The target was a DUF4426 domain-containing protein from Pseudomonadales.

Target sequence: MRHLLLFCLLLLSFTALAERKVNLAGLEVHYNVFNASYLQKNIAEAAGIMHSSQQAVVNITVLKGGTPTAVTIKGELRDLLGKKTALAFRENHYQGGVYYLAQFPIFQREILRFFIELQETGGAVQRFDFTQEIFPGV

Starting antibody Fv, numbered sequentially along each chain: VH: QVQLVQSGAEVKKPGASVKVSCKASGYTSPYIFYNWMRQAPGQGLEWMGWIYVLGSVTKYADKFQGRVTFTLDTSISTAYMELSRLRSDDTAVYYCAREAEHSTSLAYWGQGTLVTVSS VL: DVVMTQSPLSLPVTLGQPASISCRSSQSPDGFLADEGFHWYLQKPGQSPQLLIYKVSNRASGVPDRFSGSGSGTDFTLKISRVEAEDVGVYYCMQVLDDSYTFGQGTKLEIK

Backbone model:
């Protein structure tokens, strides 16, 4: 029964948000983008996220030697026509870990390129980009 | 290991069209840009545009707008470039290239396809 | 539109000597991402272009450490500390701005 319930949760396409990562000079950077309506409303509020089907969230977690590591972080997203939107990241903490969230509006299906800059204290600036298709919620 | 294999050389008359294929093997992803470039004999590289796999979204360089069309067949991991109303100054080697996973660099290039336009 | 200007366009070099190629962009990307969209390619004789340096200073896989890149804003430089015979070819800079791609004219490196 527990395994069936777990499989049902997976079948809700929650696991379809494949975890993506990049390695940058000894940092393992995990990133994902999802619609804010996938969060429970109380969880979104606790994270400072507007719970809405017309909001999306980019989540970034940085590991060093497997350990969550604080960074300074900033970002920019661009649509495929080059329109730019700044990403304002907030630092969040959960059970001894640290992660970063930025939200942005999403009114229609978009293909967006995300440009991320991050730096651990005393470290060099690291940069990467990725693309993601994102939809407004239902 | 990503490889891009392009279709063979073509000889065309002015006013015709040509369609070049670019088949990818190895790692694949829905988050891929295929870029098309050309190089006339003895000349530099010229960007023609790109196509993004997910949703088949395209961008064409202004010079080629209205004459070039990019398409995809994702079932066989193949990108296509079609250039219409060919002129003798369209004689060039045409390249496809794929972006790296986490940069805008063109990390993987096809072998090139010579298109000769002559009467 | 962006114009990328390479200098020199022809670069004869003695084996074992250093070489330097500059590239200047007509537009500086403001703010965040000046370095993210700047790359170098090498086209060896009879071959397709290959990625040499990405994001200004990062060597592509298999590129020897005698190649280095630097620069910021509108001015970028590729250096070869000791030219070898296999380095012959045409070097292209490229900038990505507003998701449009622009190549420089190319620098032909030859052994003299």
């Amino acid at each position: 029964m527990r395994h069936l319930l777990l499989f049902c949760l997976l079948l809700l396409s929650f696991t379809a948000l494949a975890e993506r990562k990049v390695n940058l000079a000894g940092l393992e950077v995990h990133y994902n983008v999802f619609n804010a309506s996938y969060l429970q409303k109380n969880i979104a509020e606790a994270a400072g996220i507007m719970h809405s089907s017309q909001q999306a969230v980019v989540n970034i977690t940085v590991l060093k030697g497997g350990t969550p590591t604080a960074v300074t972080i900033k970002g920019e997203l661009r649509d495929l026509l080059g329109k730019k939107t700044a990403l304002a990241f907030r630092e969040n903490h959960y059970q001894g870990g640290v992660y970063y969230l930025a939200q942005f509006p999403i009114f229609q299906r978009e293909i967006l390129r995300f440009f991320i800059e991050l730096q651990e204290t005393g470290g060099a600036v690291q940069r990467f980009d990725f693309t993601q298709e994102i939809f407004p919620g239902v | 290991q990503v490889q891009l294999v392009q279709s063979g050389a073509e000889v065309k008359k002015p006013g015709a069209s040509v369609k070049v294929s670019c088949k990818a093997s190895g790692y694949t992803s829905p988050y891929i840009f295929y870029n098309w470039m050309r190089q006339a004999p003895g000349q530099g590289l010229e960007w023609m545009g790109w196509i993004y796999v997910l949703g088949s979204v395209t961008k064409y360089a202004d010079k080629f707008q209205g004459r070039v069309t990019f398409t995809l067949d994702t079932s066989i991991s193949t990108a296509y470039m079609e250039l219409s109303r060919l002129r003798s100054d369209d004689t060039a080697v045409y390249y496809c290239a794929r972006e790296a996973e986490h940069s805008t660099s063109l990390a993987y290039w096809g072998q090139g396809t010579l298109v000769t336009v002559s009467s | 539109d962006v114009v990328m200007t390479q200098s020199p366009l022809s670069l004869p070099v003695t084996l074992g000597q250093p070489a330097s190629i500059s590239c200047r962009s007509s537009q500086s990307p403001d703010g965040f991402l000046a370095d993210e969209g700047f790359h170098w390619y090498l086209q060896k004789p009879g071959q397709s272009p290959q990625l040499l340096i990405y994001k200004v200073s990062n060597r592509a896989s298999g590129v020897p450490d005698r190649f280095s890149g630097s620069g910021s804003g509108t001015d970028f430089t590729l250096k070869i500390s000791r030219v070898e015979a296999e380095d012959v070819g045409v070097y292209y800079c490229m900038q990505v701005l507003d998701d449009s791609y622009t190549f420089g004219q190319g620098t032909k490196l030859e052994i003299k």

All structures and outcomes here were predicted by computation, and none was tested in the laboratory.

The first mutant combined heavy Phe33Trp with light Glu36Met and scored above the starting design, becoming the baseline. Heavy Trp33 still lay against target Leu80 and Arg113 and added a hydrogen bond to target Thr131. Light Glu36 had held a negative charge near target Asp129, whereas the neutral methionine kept the contact with target Phe115 and also reached Arg127 and Phe128. Either the new bond or relief from repulsion could explain the gain.

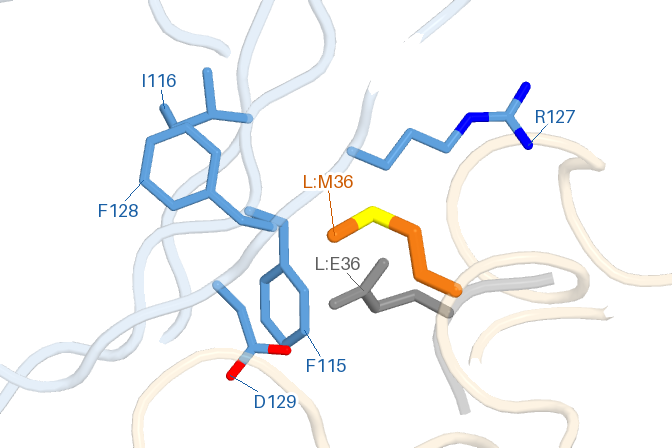
Light Glu36Met near target Phe115, Arg127, Phe128 and Asp129, with the old side chain gray, the new one orange and target residues blue. The close-ups each come from a single predicted structure, whose polar contacts are dashed; only those that persist from model to model count as bonds in the text.

With heavy Thr104Lys and light Met36Leu, predicted affinity fell. The backbone of heavy Thr104 had hydrogen-bonded to target Asp129; lysine lost that bond and brought a positive charge beside target Arg113. Light Leu36 stayed against target Arg127 and Phe128 but no longer reached Phe115. Both mutations plausibly carried a cost, and neither was kept.

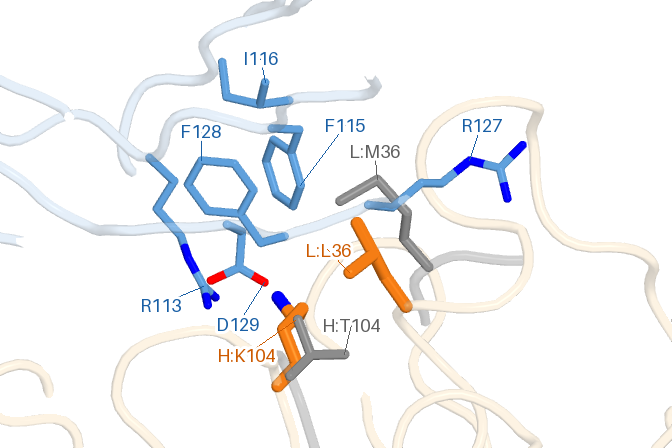
Light Met36Leu and heavy Thr104Lys among target Arg113, Phe115, Arg127, Phe128 and Asp129.

Heavy Ser103Gly was predicted to weaken binding and was dropped. The serine had only grazed target Arg113 and Asp129, and the mutant could not be placed reliably on the target, so contacts did not explain the loss. Glycine may have made the heavy CDR3 loop too flexible.

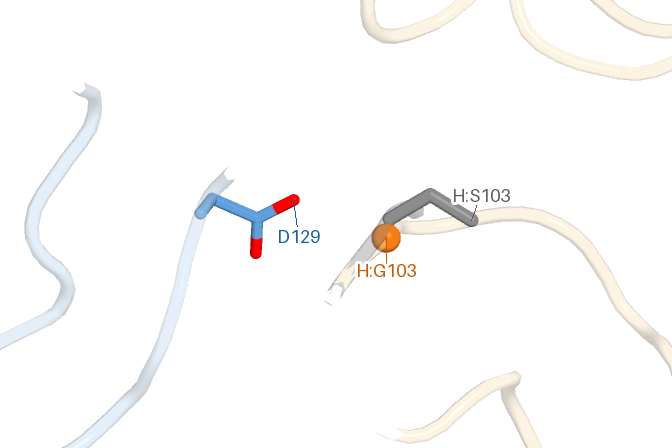
Heavy Ser103Gly beside target Asp129.

Light Phe32Leu was predicted to bind far better and became the baseline. In light CDR1, phenylalanine had rested on the target's strands at Lys74, Phe115, Ile116 and Glu117. Leucine gave up target Ile116 but added Gly75 and Glu76, and its backbone formed a hydrogen bond to Glu76. The smaller, non-aromatic side chain probably let the loop settle where that bond could form.

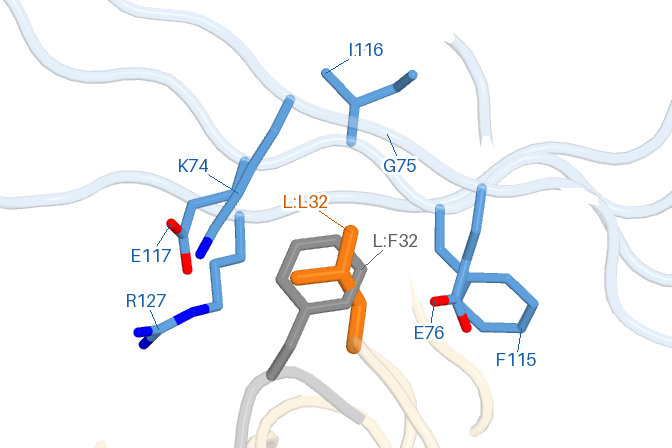
Light Phe32Leu with target Lys74, Gly75, Glu76, Phe115, Ile116 and Glu117.

Heavy Tyr52Leu and light Tyr101Arg came next; predicted affinity rose, and both joined the baseline. Heavy Leu52 retained the tyrosine's contact with target Ile111 but not with Thr131, while heavy Tyr31 gained contacts with target Thr131 and Gln132, including a hydrogen bond to the latter. Light Tyr101 had only skimmed target Arg113, and arginine put a like charge next to it, which would normally be unfavorable. The closer fit of heavy Tyr31 may have outweighed this, but neither mutation was tried alone.

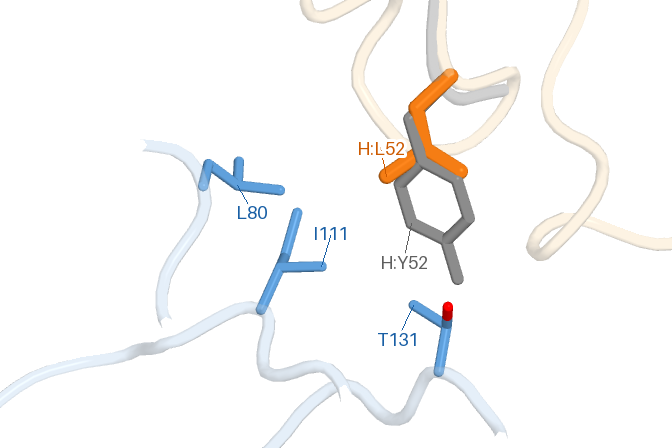
Heavy Tyr52Leu near target Leu80, Ile111 and Thr131.

The mutant carrying heavy Leu54Gln and light Lys55Asn scored about level with the baseline and was not adopted. Heavy Leu54 had leaned on target Ile111 and Glu133, whereas glutamine only brushed Ile111. Light Asn55 lost the lysine's hydrogen bond to the backbone of target Arg127. These CDR2 contacts apparently contributed little.

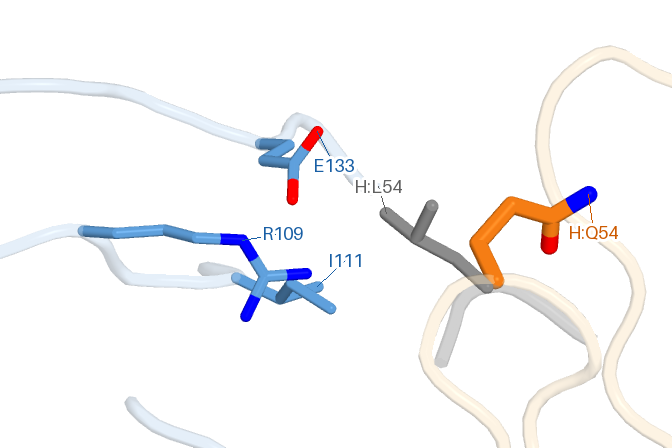
Heavy Leu54Gln beside target Arg109, Ile111 and Glu133.

Heavy Val57Lys with light Asp30Phe left predicted affinity essentially unchanged, and the baseline stood. Heavy Lys57 kept the valine's contact with target Leu80 and extended to Ile111. Light Phe30 preserved a backbone hydrogen bond to target Arg78 but gave up the aspartate's salt bridge with target Lys84. Either that bridge mattered little or the two mutations offset each other.

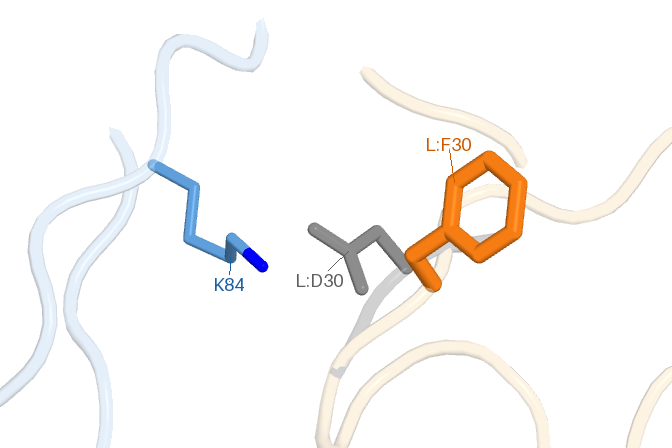
Light Asp30Phe next to target Lys84.

Light Leu32Gln and light Leu33Asp together scored far below the baseline and were discarded. The leucines had covered a target patch that included Lys74, Glu76, Arg78, Phe115 and Glu117. The mutant's binding position was too uncertain for new contacts to be assigned. Placing two polar side chains, one of them acidic, by target Phe115 and Glu76 was a plausible cause.

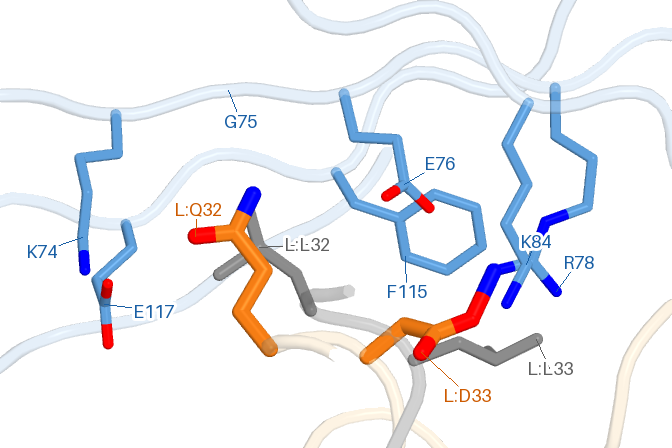
Light Leu32Gln and Leu33Asp with target Lys74, Glu76, Arg78, Lys84, Phe115 and Glu117.

Pairing heavy Leu54Tyr with heavy Thr104Tyr was expected to hurt binding greatly, so neither was retained. Locally, both tyrosines added contacts: heavy Tyr54 hydrogen-bonded to target Glu133, and heavy Tyr104 spread from target Phe115 onto Arg113 and Asp129. Elsewhere, however, heavy His102 lost its backbone pairing with target Asp129, heavy Tyr31 lost its hydrogen bond to target Gln132, and heavy Glu99 came close to the like charge of target Asp129. The added bulk may have pushed neighboring residues out of position.

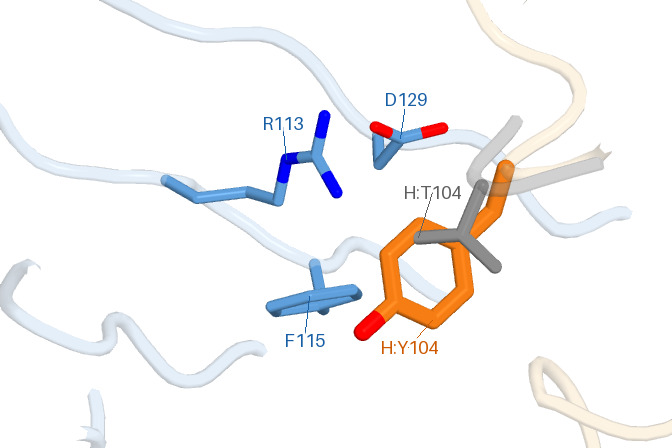
Heavy Thr104Tyr among target Arg113, Phe115 and Asp129.

A mutant with heavy Leu54His and light Leu32Gln was predicted to bind about as well as the baseline, which stayed in place. Heavy His54 traded contact with target Ile111 for a hydrogen bond to Glu133. Light Gln32 lost the leucine's packing but kept the backbone hydrogen bond to target Glu76, while light Leu33 picked up target Ile116 and Glu117. Unless the histidine masked a loss, this suggested that the backbone bond mattered more at light 32 than a hydrophobic side chain did.

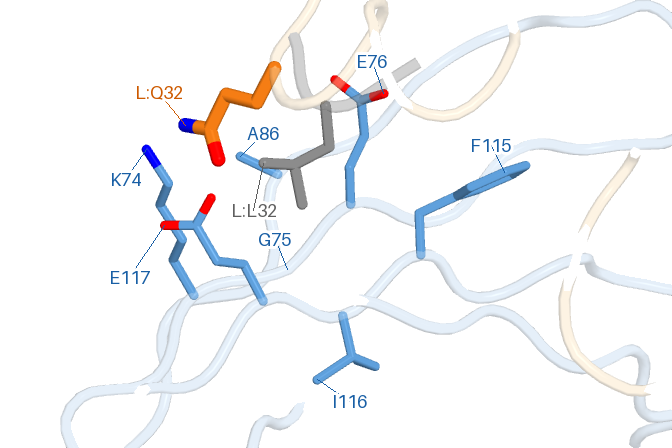
Light Leu32Gln near target Lys74, Gly75, Glu76, Phe115 and Glu117.

With heavy Tyr31Ile and heavy Glu99Arg, predicted affinity fell steeply, and the pair was rejected. Heavy Tyr31 had touched target Arg20, Thr131, Gln132 and Glu133, hydrogen-bonding to Gln132 and the backbone of Glu133; isoleucine reached only Thr131. The charge reversal at heavy 99 replaced a salt bridge to target Arg113 with one to Asp129. Heavy Trp33 and Trp50 also came away from target Leu80. The new bridge seemed to be poor compensation, though the loss could not be divided between the mutations.

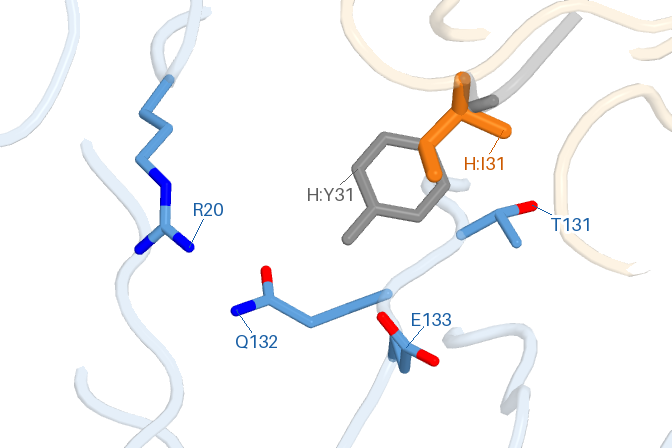
Heavy Tyr31Ile with target Arg20, Thr131, Gln132 and Glu133.

Light Leu33Asp plus light Asp98Leu was predicted to bind worse and was set aside. Light Asp33 formed salt bridges with target Arg78 and Lys84, but it lost the leucine's contact with target Phe115 and sat near the like charge of Glu76. Light Leu98 exchanged a salt bridge with target Arg78 for a backbone hydrogen bond to it and a contact with target Gly82. Salt bridges at a protein surface compete with water, and these may not have repaid the lost hydrophobic packing.

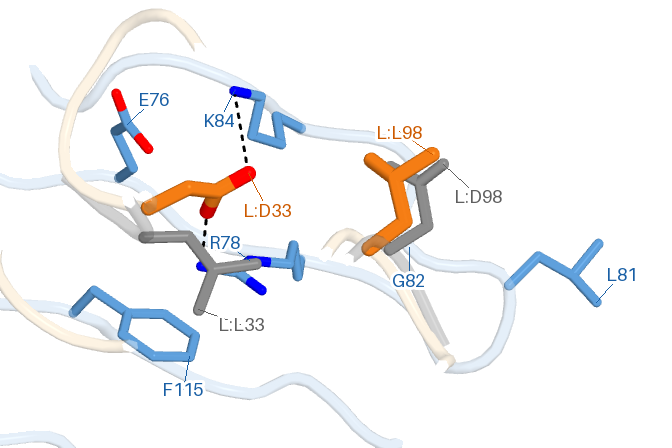
Light Leu33Asp and Asp98Leu among target Glu76, Arg78, Gly82, Lys84 and Phe115.

Light Leu33Asn, tried alone, scored below the baseline and was not kept. Where leucine had lain against target Arg78 and Phe115, asparagine made only glancing contact with Glu76 and Arg78. Nearby, light Asp30 lost its backbone hydrogen bond to target Arg78. Since asparagine is uncharged, the result pointed to a need for hydrophobic packing at light 33, in keeping with both mutants that had aspartate there.

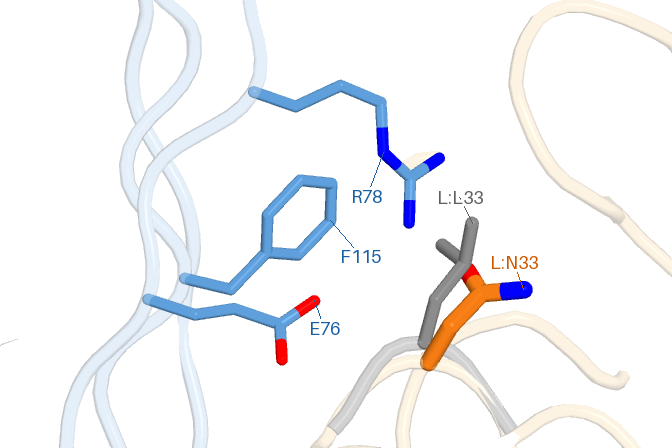
Light Leu33Asn beside target Glu76, Arg78 and Phe115.

Light Asp99Ser was expected neither to help nor to hurt, and the baseline was unchanged. Serine rested against target Leu81 just as aspartate had, so the charge at this light CDR3 position appeared dispensable. Heavy Trp50 lost its contact with target Leu80 at no evident cost.

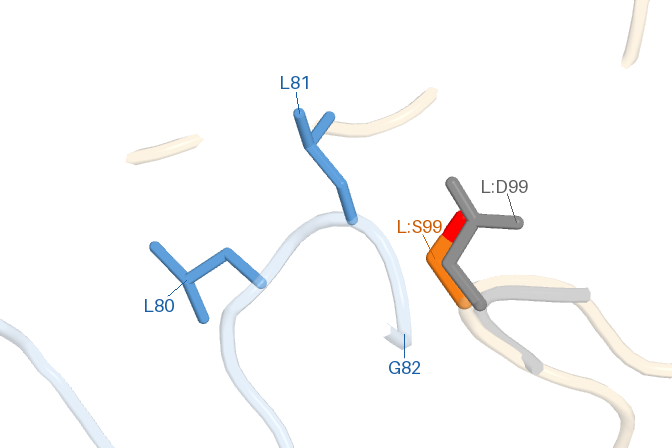
Light Asp99Ser near target Leu80, Leu81 and Gly82.

Heavy Trp33Leu and heavy Glu101Ser were jointly predicted to weaken binding and were left out. Heavy Trp33 had spanned target Leu80, Arg113 and Thr131, whereas leucine scarcely reached Arg113. Heavy Glu101 had been only marginally in contact with target Asp129, and serine found no consistent partner. Losing the aromatic ring seemed the likelier cause, although it was not isolated.

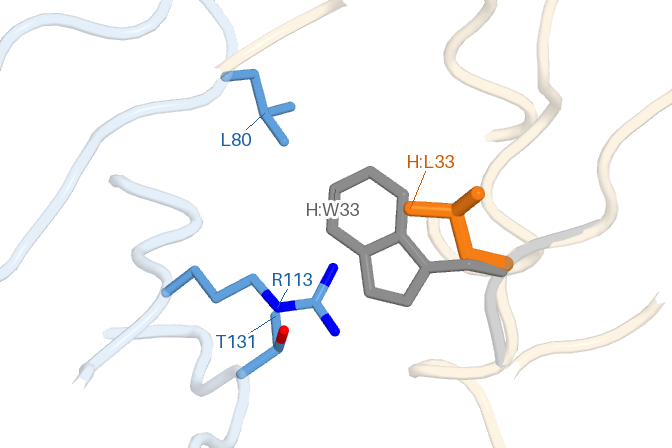
Heavy Trp33Leu with target Leu80, Arg113 and Thr131.

Heavy Trp33Phe combined with light Asp99Ser scored about the same as the baseline and did not replace it. Heavy Phe33 covered target Leu80, Arg113 and Thr131 without the tryptophan's hydrogen bond. Light Ser99 stayed on target Leu81 and hydrogen-bonded to the backbone of Leu80. As light Asp99Ser had been neutral alone, either ring appeared sufficient at heavy 33. This hinted that light Glu36Met had supplied the first mutant's gain, though the surrounding sequence had since changed.

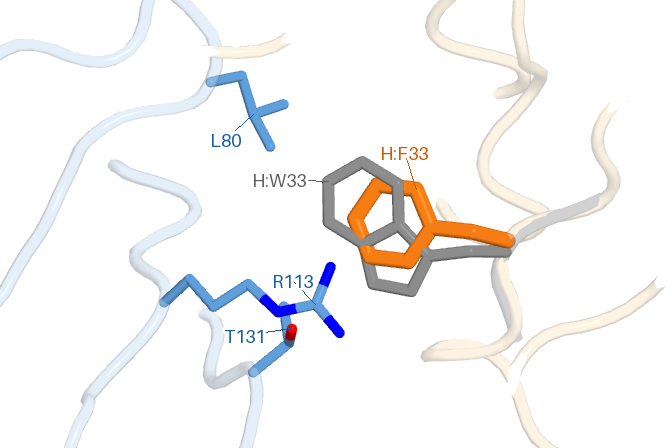
Heavy Trp33Phe with target Leu80, Arg113 and Thr131.

The best design overall carried heavy Phe33Trp and Tyr52Leu with light Phe32Leu, Glu36Met and Tyr101Arg. It was predicted to bind far better than the starting design, and its interface was modelled with confidence.

Final sequence: VH: QVQLVQSGAEVKKPGASVKVSCKASGYTSPYIWYNWMRQAPGQGLEWMGWILVLGSVTKYADKFQGRVTFTLDTSISTAYMELSRLRSDDTAVYYCAREAEHSTSLAYWGQGTLVTVSS VL: DVVMTQSPLSLPVTLGQPASISCRSSQSPDGLLADMGFHWYLQKPGQSPQLLIYKVSNRASGVPDRFSGSGSGTDFTLKISRVEAEDVGVYYCMQVLDDSRTFGQGTKLEIK

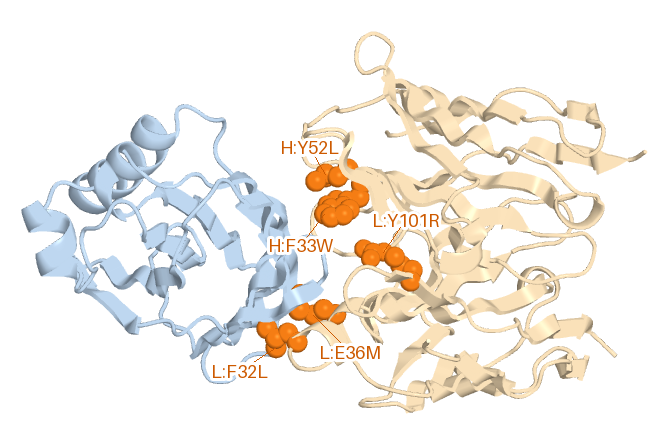
The whole final complex, with the target pale blue, the binder pale orange and side chains that differ from the start as orange spheres.

Taken together, the predictions favored a light CDR1 that covered target Phe115 and the adjacent strand. Leucine did much better than phenylalanine at light 32, probably by allowing a backbone hydrogen bond to target Glu76, which glutamine also kept in one pairing. Light 33 favored hydrophobic leucine over target Arg78 and Phe115, and light 36 appeared to suit a long, neutral methionine.

On the heavy chain, they favored an aromatic ring at 33 across target Leu80, Arg113 and Thr131, and a CDR3 whose His102, Ser103 and Thr104 bonded through their backbones to target Asp129. Paired mutations also supported keeping heavy Tyr31 at target Gln132 and the acidic heavy Glu99 opposite target Arg113, along with heavy Leu52 and light Arg101 as a pair. Heavy 54 and 57 and light 30, 55 and 99 each tolerated at least one substitution.

The predictions argued against polar residues at light 33 and glycine at heavy 103. From paired mutants only, they also disfavored bulky or positive residues at heavy 104, loss of the rings at heavy 31 and 33, and charge reversal at heavy 99. Extra contacts at a mutated site did not ensure higher predicted affinity when existing backbone bonds or hydrophobic packing were lost.